# Fitting a nanobody to a mixed-charge surface of NifZ

The site on the nitrogen fixation protein NifZ, from Gammaproteobacteria, sets hydrophobic side chains among glutamates, serines and an arginine. A binder must cover the greasy parts without stripping water from charged groups and leaving them unpaired. The structures and outcomes described here came from a computational model: they are plausible predictions that no experiment has checked.

Target: MDVFNARFPTGSEVRVVRNVRNDGSFSGKEKGDLLIEAGETGIVRSSGYFLQNQVIYEVFFPERNRIIGVRDTEVIDASLEWIPCLFRSLDKAYLTLALKMKGEIIAVKGDIVEVQRVYRDLETGKLDYEIEVAGHLVKLDSRALREIEAEPETAASL

Starting nanobody: QVQLVESGGGSVQAGGSLRLSCAASGRTSNILLMAWFRQAPGKERENVAVILWDTGRTYYAESVKGRFTISRDNAKNTVYLQMNSLKPEDTAVYYCAALEMKLGPVGGLNDFDYWGQGTQVTVSS

Structure prediction before any mutation:
């Protein structure tokens, strides 16, 4: 019997949208250790209520060989396109397009902006970034931002 | 409530093949998936392959992809591990395991619900 209002029945394949770390309840690892990386997929073994009617799934992750509990807000349908989160709050990024507000261009392609917040739609997997431009908060699709000078082969990052 | 019996282990030369079998008996109706694990001396037990009971979807450890194939015979409640192009580092005790579907409290890691007794695979160079 599935939990009332659970999105994912037993046997569903889900993907975690953020890193899951040990809160001390996972035996064999230290508190704070990484258990599952964002983007990894697993199979729902069961669902239940935990703390104030939060839906929690028990998920088997084959690649990690782990069974851990994840919150309903931490998973999406594994069949959705995976869009990795490239930026967190305070990260700098280049705009890939010009922005207009009330007919006025307030930013141009190539401008550097600072990410304020990150939003993911758990039904579609769509990822948006909120930036501040000209005193306004603007929410943009993840494709509107790109990384600044990511060169992992250079010694500058070591 | 579920008993797992492995067979097919043995010794082979590098490059050879073996086929392991795991017969499941008892109350098998609640099995979500079955898996093969292996443990070499001095190492932690590791997952090798997984097969979902209903759909037949499979997952493999990176070290065995392209060489091992997990499969199921629904009529016999038997899971197989076909091991090809064997290497000395595949030497281990191989275990069959089953994970049940459960409804109830969600917690930290639980191990697989049922385990076989293991079968030795030895690959000589």
């Amino acid at each position: 019997m599935d939990v009332f209002n659970a999105r994912f029945p037993t046997g569903s394949e889900v993907r975690v949208v953020r890193n899951v770390r040990n809160d001390g309840s996972f035996s064999g690892k230290e508190k704070g250790d990484l258990l599952i990386e964002a983007g990894e997929t697993g199979i729902v073994r069961s669902s239940g209520y935990f703390l104030q009617n939060q839906v929690i799934y028990e998920v088997f992750f084959p690649e990690r060989n782990r069974i851990i509990g994840v919150r309903d807000t931490e998973v999406i349908d594994a069949s959705l396109e995976w869009i990795p989160c490239l930026f967190r709050s305070l990260d700098k990024a280049y705009l890939t397009l010009a922005l207009k507000m009330k007919g006025e261009i307030i930013a141009v392609k190539g401008d550097i902006v600072e990410v304020q917040r990150v939003y993911r739609d758990l039904e579609t997997g769509k990822l948006d970034y909120e930036i501040e431009v000209a005193g306004h908060l603007v929410k943009l699709d993840s494709r509107a931002l790109r990384e600044i000078e990511a060169e992992p082969e250079t010694a500058a990052s070591l | 409530q579920v008993q797992l019996v492995e067979s097919g282990g043995g010794s082979v030369q590098a490059g050879g093949s073996l086929r392991l079998s795991c017969a499941a008996s008892g109350r098998t109706s609640n099995i979500l998936l079955m898996a093969w694990f292996r443990q070499a001396p001095g190492k932690e037990r590791e997952n090798v392959a997984v097969i979902l009971w209903d759909t037949g979807r499979t997952y493999y450890a990176e070290s065995v992809k392209g060489r091992f194939t997990i499969s199921r015979d629904n009529a016999k409640n038997t899971v197989y591990l076909q091991m090809n192009s064997l290497k000395p580092e595949d030497t281990a005790v191989y275990y069959c395991a089953a994970l049940e579907m459960k409804l109830g409290p969600v917690g930290g890691l639980n191990d697989f619900d049922y385990w076989g007794q293991g079968t030795q695979v030895t690959v000589s160079s």

Numbering is sequential along each chain. Each step edited the best design so far and was judged against it. Edited residues are always the binder's, and the residues they touch are the target's.

## CDR2 and CDR3 around target Thr10, Ile43 and Phe60

The first step, M101K + F112Y, changed a methionine resting on Thr10 and a phenylalanine against Phe60. Predicted affinity was lower. The model could not place this binder reliably, leaving the cause unclear.

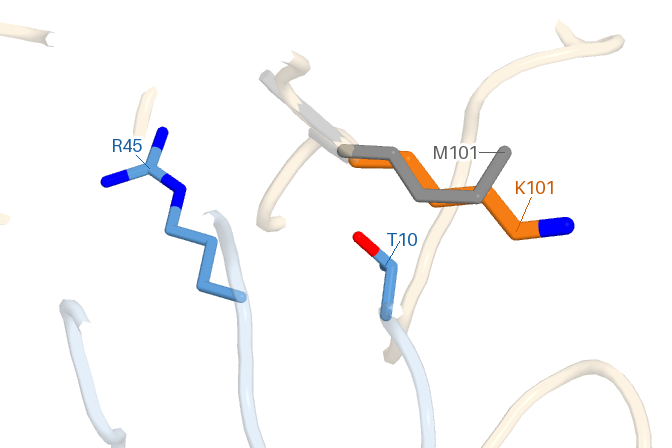
M101K near target Thr10 and Arg45, with the old side chain gray, the new one orange and target residues blue. Here and below, any dashes link polar atoms that lie close in one sampled model; some don't hold up in repeat predictions, and the text doesn't count them.

L52F + F112P altered the contacts with Ile43 and Phe60, respectively. The predicted effect was strongly negative, with no dependable binding mode. Phenylalanine may have crowded Ile43, or proline may have distorted CDR3.

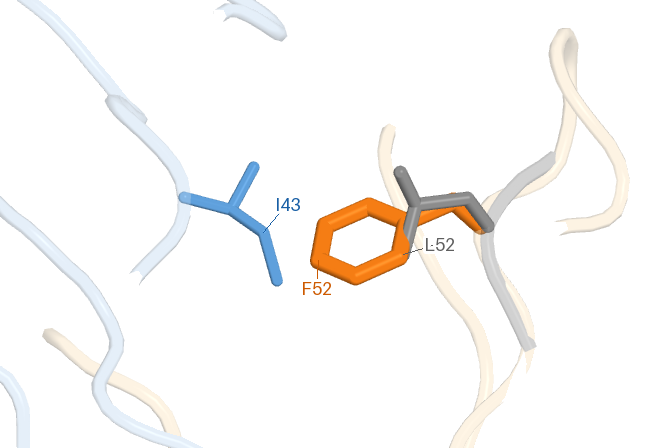
L52F by target Ile43, overlaid on the earlier pose.

L52G + R57E replaced the leucine on Ile43 and an arginine salt-bridged to Glu13. Predicted affinity fell steeply and the placement became uncertain. Glycine offers no hydrophobic cover, and glutamate could have repelled Glu13.

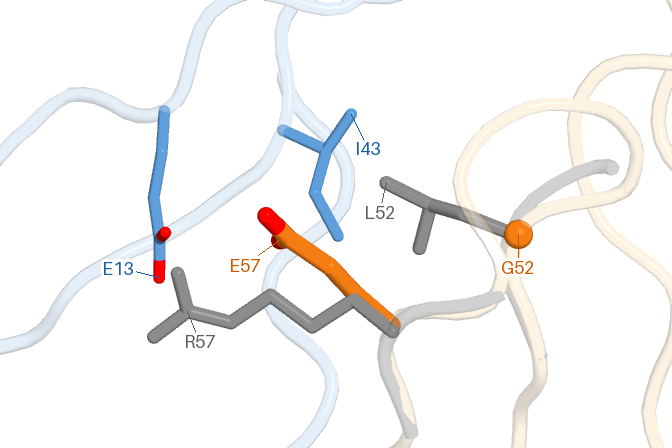
L52G + R57E by target Glu13 and Ile43, overlaid on the earlier pose.

R57S + M101K again changed the partners of Glu13 and Thr10. It was predicted to boost binding and was kept. Ser57 made no lasting contact, Lys101 only grazed Thr10 and Arg45, and binder Tyr59 lost its hydrogen bond to Glu13 and its contact with Ile43. These losses do not explain the gain, but the salt bridge appeared dispensable.

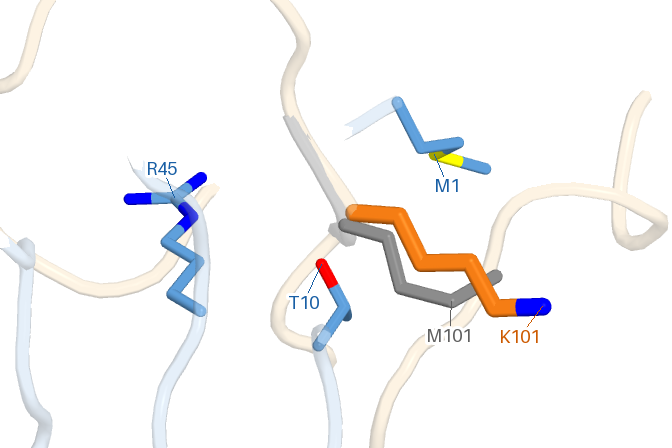
M101K near target Met1, Thr10 and Arg45.

L52R + L99Y exchanged two leucines, one now against Gly11 and Ile43, the other against Arg45, Phe60 and Ile67. This was computed to be highly unfavorable, and no clear complex emerged. Either a charge or a bulky ring may have been a poor substitute for leucine.

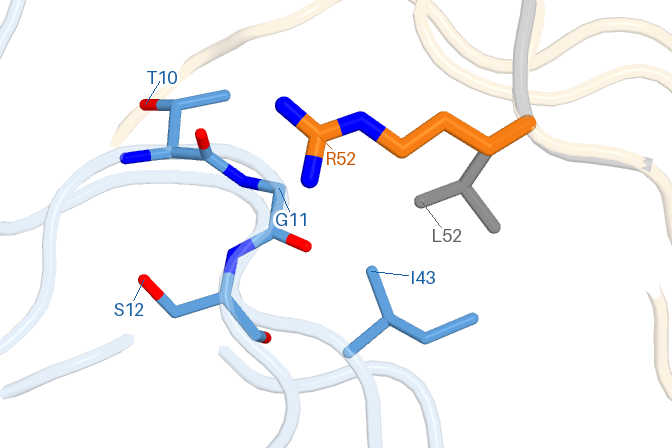
L52R by target Thr10, Gly11, Ser12 and Ile43, overlaid on the earlier pose.

## CDR3 over target Arg45 and Ile67

L99Y + D111E paired the same tyrosine with a change to an aspartate that brushed Ile67. Predicted affinity was much lower, again without a trustworthy placement. The shared edit suggested that tyrosine was too large for position 99, though it was never tested alone.

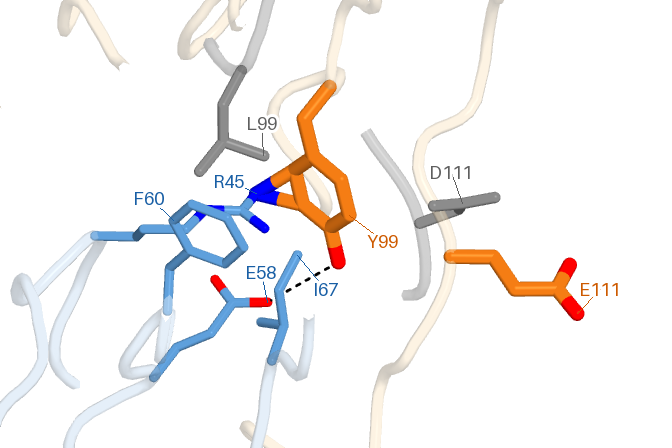
L99Y + D111E near target Arg45, Glu58, Phe60 and Ile67.

K101D + D113W changed the lysine skimming Thr10 and Arg45, and an aspartate salt-bridged to Arg45. It was predicted to diminish binding greatly. The geometry was unresolved, but tryptophan cannot form that ion pair, and an acid at position 101 evidently did not rescue the design.

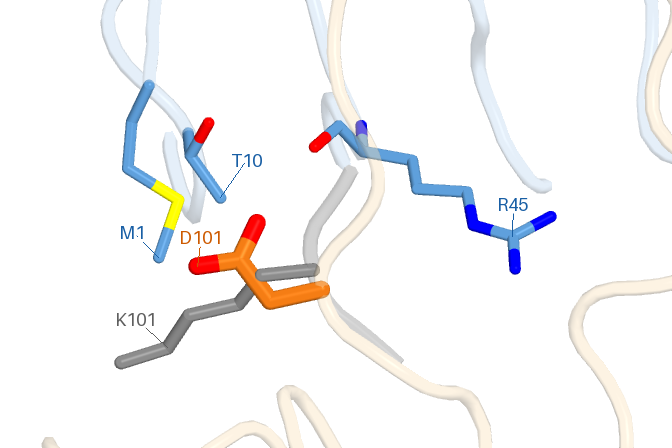
K101D by target Met1, Thr10 and Arg45, overlaid on the earlier pose.

K101T + V106A shortened that lysine and a valine lying against Ser47, Ile56, Tyr57 and Glu58. The predicted effect was negative. Thr101 just reached Thr10, while Ala106 held no stable contact, so lost packing was a plausible cause.

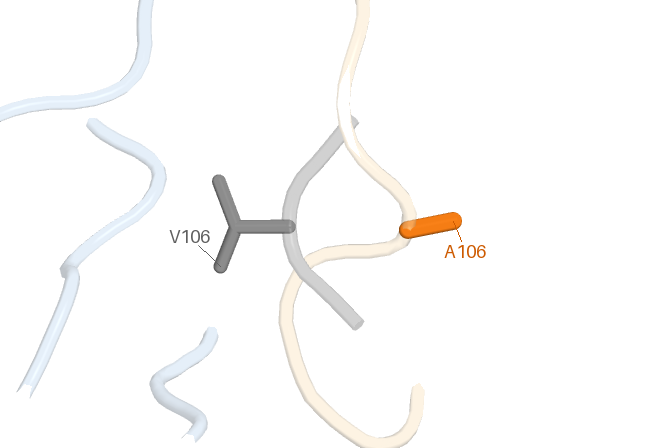
V106A, with the old binder overlaid on the new pose and no target residue close enough to draw.

L99Q + G108R replaced the leucine on Arg45, Phe60 and Ile67, and a glycine at the edge of Ile67. Predicted affinity dropped sharply, and the model found no convincing arrangement. Glutamine may have been too polar for this patch, or arginine too big for glycine's place.

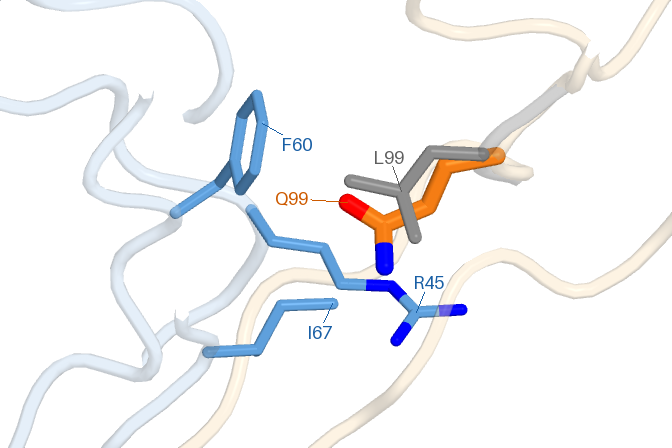
L99Q by target Arg45, Phe60 and Ile67, overlaid on the earlier pose.

## CDR3 facing target Glu58 and the Phe26 loop

K102R + G104R changed a lysine lying against Arg45, despite their like charges, and a glycine glancing off Met1, Ser46 and Ser47. The pair was computed to be favorable and was carried forward. Arg102 stayed against Arg45 and added a salt bridge to Glu58, while Arg104 only brushed the serines. Binder Pro105 settled onto those serines and binder Leu33 met Phe60, though binder Val106 left Ile56 and Glu58. The new ion pair may have offset the nearby repulsion.

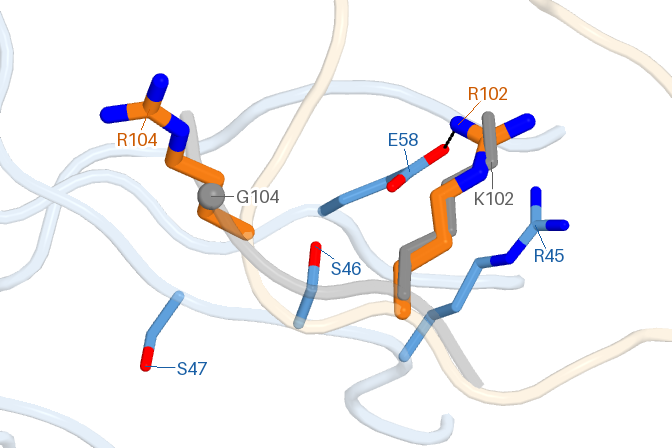
K102R + G104R near target Arg45, Ser46, Ser47 and Glu58.

L109D + N110Q edited a leucine that by now had no persistent contact and an asparagine that grazed Ile67. Predicted affinity was higher, and both edits were retained. Asp109 lay against Phe26 and hydrogen-bonded to Ser27. Gln110 rested on Ile67 and hydrogen-bonded to Arg45 and Glu58, as a longer amide that both donates and accepts can do. The backbone of binder Val106 and Gly107 also bonded to Glu58, and binder Ser57 to Glu13. This wider polar network probably helped.

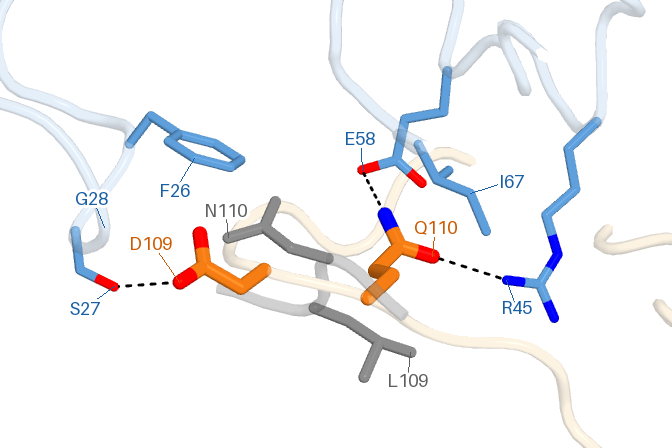
L109D + N110Q near target Phe26, Ser27, Gly28, Arg45, Glu58 and Ile67.

L99G + D109N removed the leucine side chain on Arg45 and Ile67 and neutralized the aspartate at Phe26 and Ser27. The predicted effect was severely negative, leaving the binder's position in doubt. Asparagine can still hydrogen-bond, so a cavity at position 99 seemed the likelier cause.

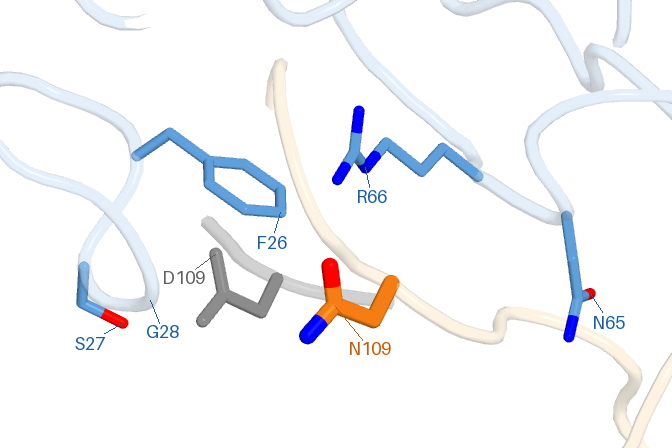
D109N by target Phe26, Ser27, Gly28, Asn65 and Arg66, overlaid on the earlier pose.

## Contacts across the three binder loops

L32F + R102N changed a CDR1 leucine on Thr10 and Arg45, and the arginine against Arg45. It was predicted to diminish binding substantially. Phe32 kept the same partners, and Asn102 made a backbone hydrogen bond to Arg45. However, binder Leu33 lost Ile43, binder Ser57 lost Glu13, and binder Pro105 lost Glu58. The larger ring or the shorter side chain may have shifted the binder's seating.

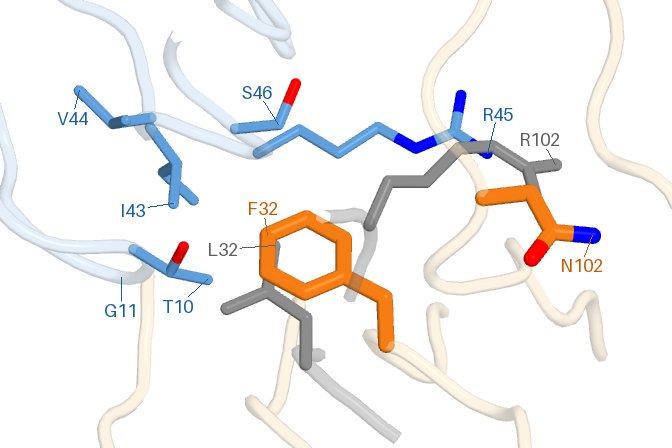
L32F + R102N near target Thr10, Gly11, Ile43, Val44, Arg45 and Ser46.

L52M + D113E lengthened the leucine on Ile43 and the aspartate paired with Arg45. Predicted affinity was lower. Met52 touched Gly11 and Ile43, and Glu113 preserved the salt bridge, but binder Ser57 lost its bond to Glu13. Side-chain length may have mattered even with the chemistry conserved.

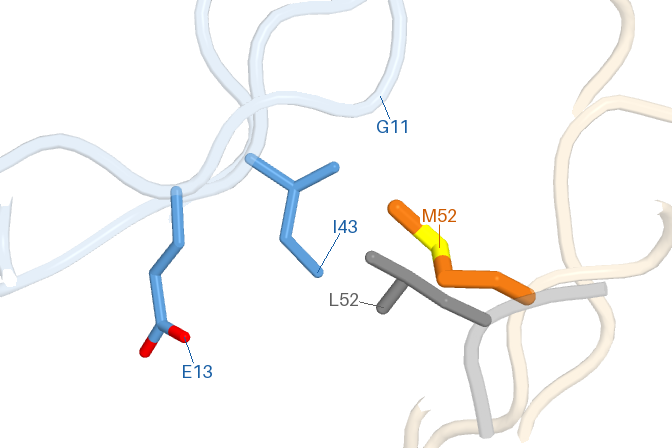
L52M near target Gly11, Glu13 and Ile43.

Y59D + R102W replaced a tyrosine on Pro62 and the arginine beside Arg45. The result was computed to be very unfavorable, with no credible docking. Aspartate may have brought charge too near the target's glutamates, or tryptophan may not have fitted.

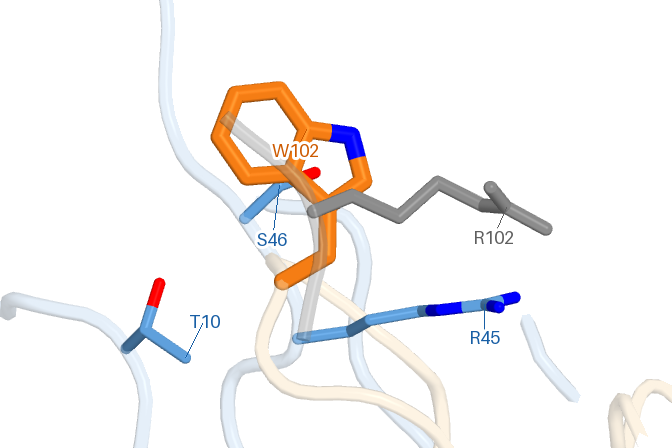
R102W by target Thr10, Arg45 and Ser46, overlaid on the earlier pose.

P105N + D109L changed a proline spanning Ser46, Ser47, Gly48 and Glu58, and reverted the aspartate at Phe26 and Ser27. Predicted affinity was far lower. Asn105 kept only Glu58, Leu109 merely skimmed Phe26 and Ile67, and both backbone bonds to Glu58 vanished. New contacts from binder Val50 to Phe60 and binder Leu103 to Met1 did not compensate. Proline's rigidity and the Ser27 bond may both have held the loop in place.

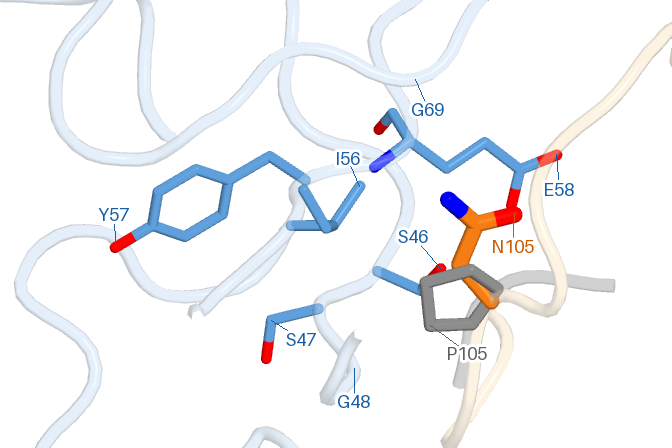
P105N near target Ser46, Ser47, Gly48, Ile56, Tyr57, Glu58 and Gly69.

L103F + D111E enlarged two marginal residues, a leucine near Ser46 and Ser47 and an aspartate near Arg45 and Ile67. The predicted effect was negative. Phe103 reached Met1, Glu111 grazed Ile67, and other packing was added, yet both backbone bonds to Glu58 and binder Ser57's bond to Glu13 disappeared. The extra packing apparently counted for less than those bonds.

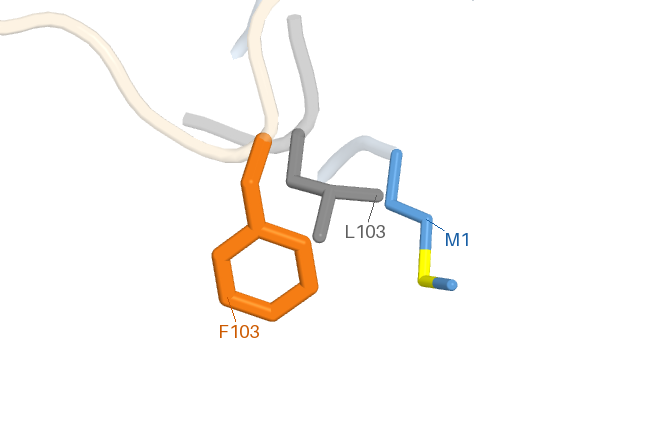
L103F near target Met1.

L32I + Y59F made conservative changes to the leucine on Thr10 and Arg45 and the tyrosine on Pro62. It was predicted to diminish binding. Ile32 retained its partners, but Phe59 had no durable contact. Binder Ser57 and Val106 lost their hydrogen bonds, and Ile67 traded binder Leu99 for binder Phe112. Altered branching or the missing hydroxyl may have nudged the interface.

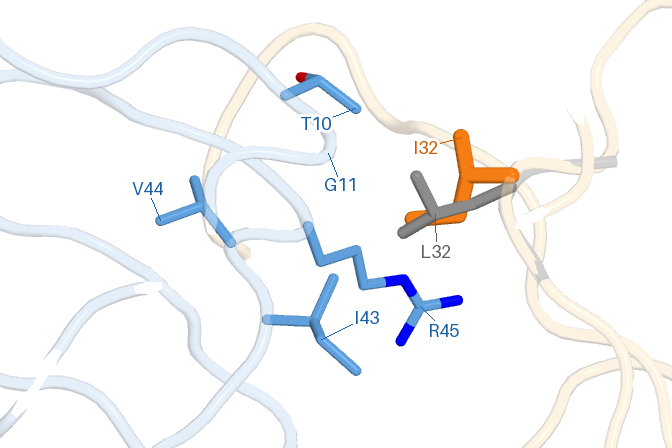
L32I near target Thr10, Gly11, Ile43, Val44 and Arg45.

## What the target wants

The best design overall carried R57S + M101K + K102R + G104R + L109D + N110Q. Its predicted affinity was much higher than the starting nanobody's, with moderate confidence in the modelled interface.

Final nanobody: QVQLVESGGGSVQAGGSLRLSCAASGRTSNILLMAWFRQAPGKERENVAVILWDTGSTYYAESVKGRFTISRDNAKNTVYLQMNSLKPEDTAVYYCAALEKRLRPVGGDQDFDYWGQGTQVTVSS

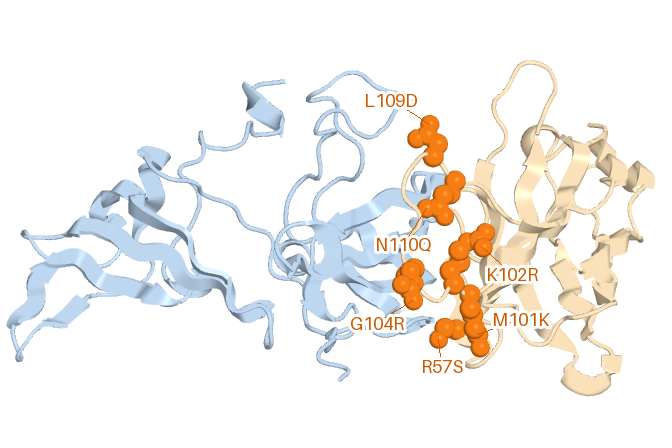
The final complex, with the target pale blue, the binder pale orange and changed side chains as orange spheres.

Because edits came in pairs, individual preferences remain inferences. The predictions favored medium-sized aliphatic side chains on the binder: Leu32 on target Thr10 and Arg45, Leu52 on Ile43, and Leu99 on Arg45 and Ile67. They also favored keeping binder Phe112 on target Phe60 and binder Tyr59 on Pro62.

The polar core centered on target Arg45 and Glu58. There the predictions favored binder Asp113 for a salt bridge, Gln110 to link the two, Arg102 alongside, and Pro105 in a loop that offered the backbone of positions 106 and 107 to Glu58. At the edges, they favored small polar binder residues, with Asp109 facing target Ser27 and Ser57 facing Glu13.

The predictions argued against resizing or adding polarity at binder positions 52 and 99, putting tryptophan at 102 or 113, and gaining peripheral packing at the expense of the hydrogen bonds to target Glu58.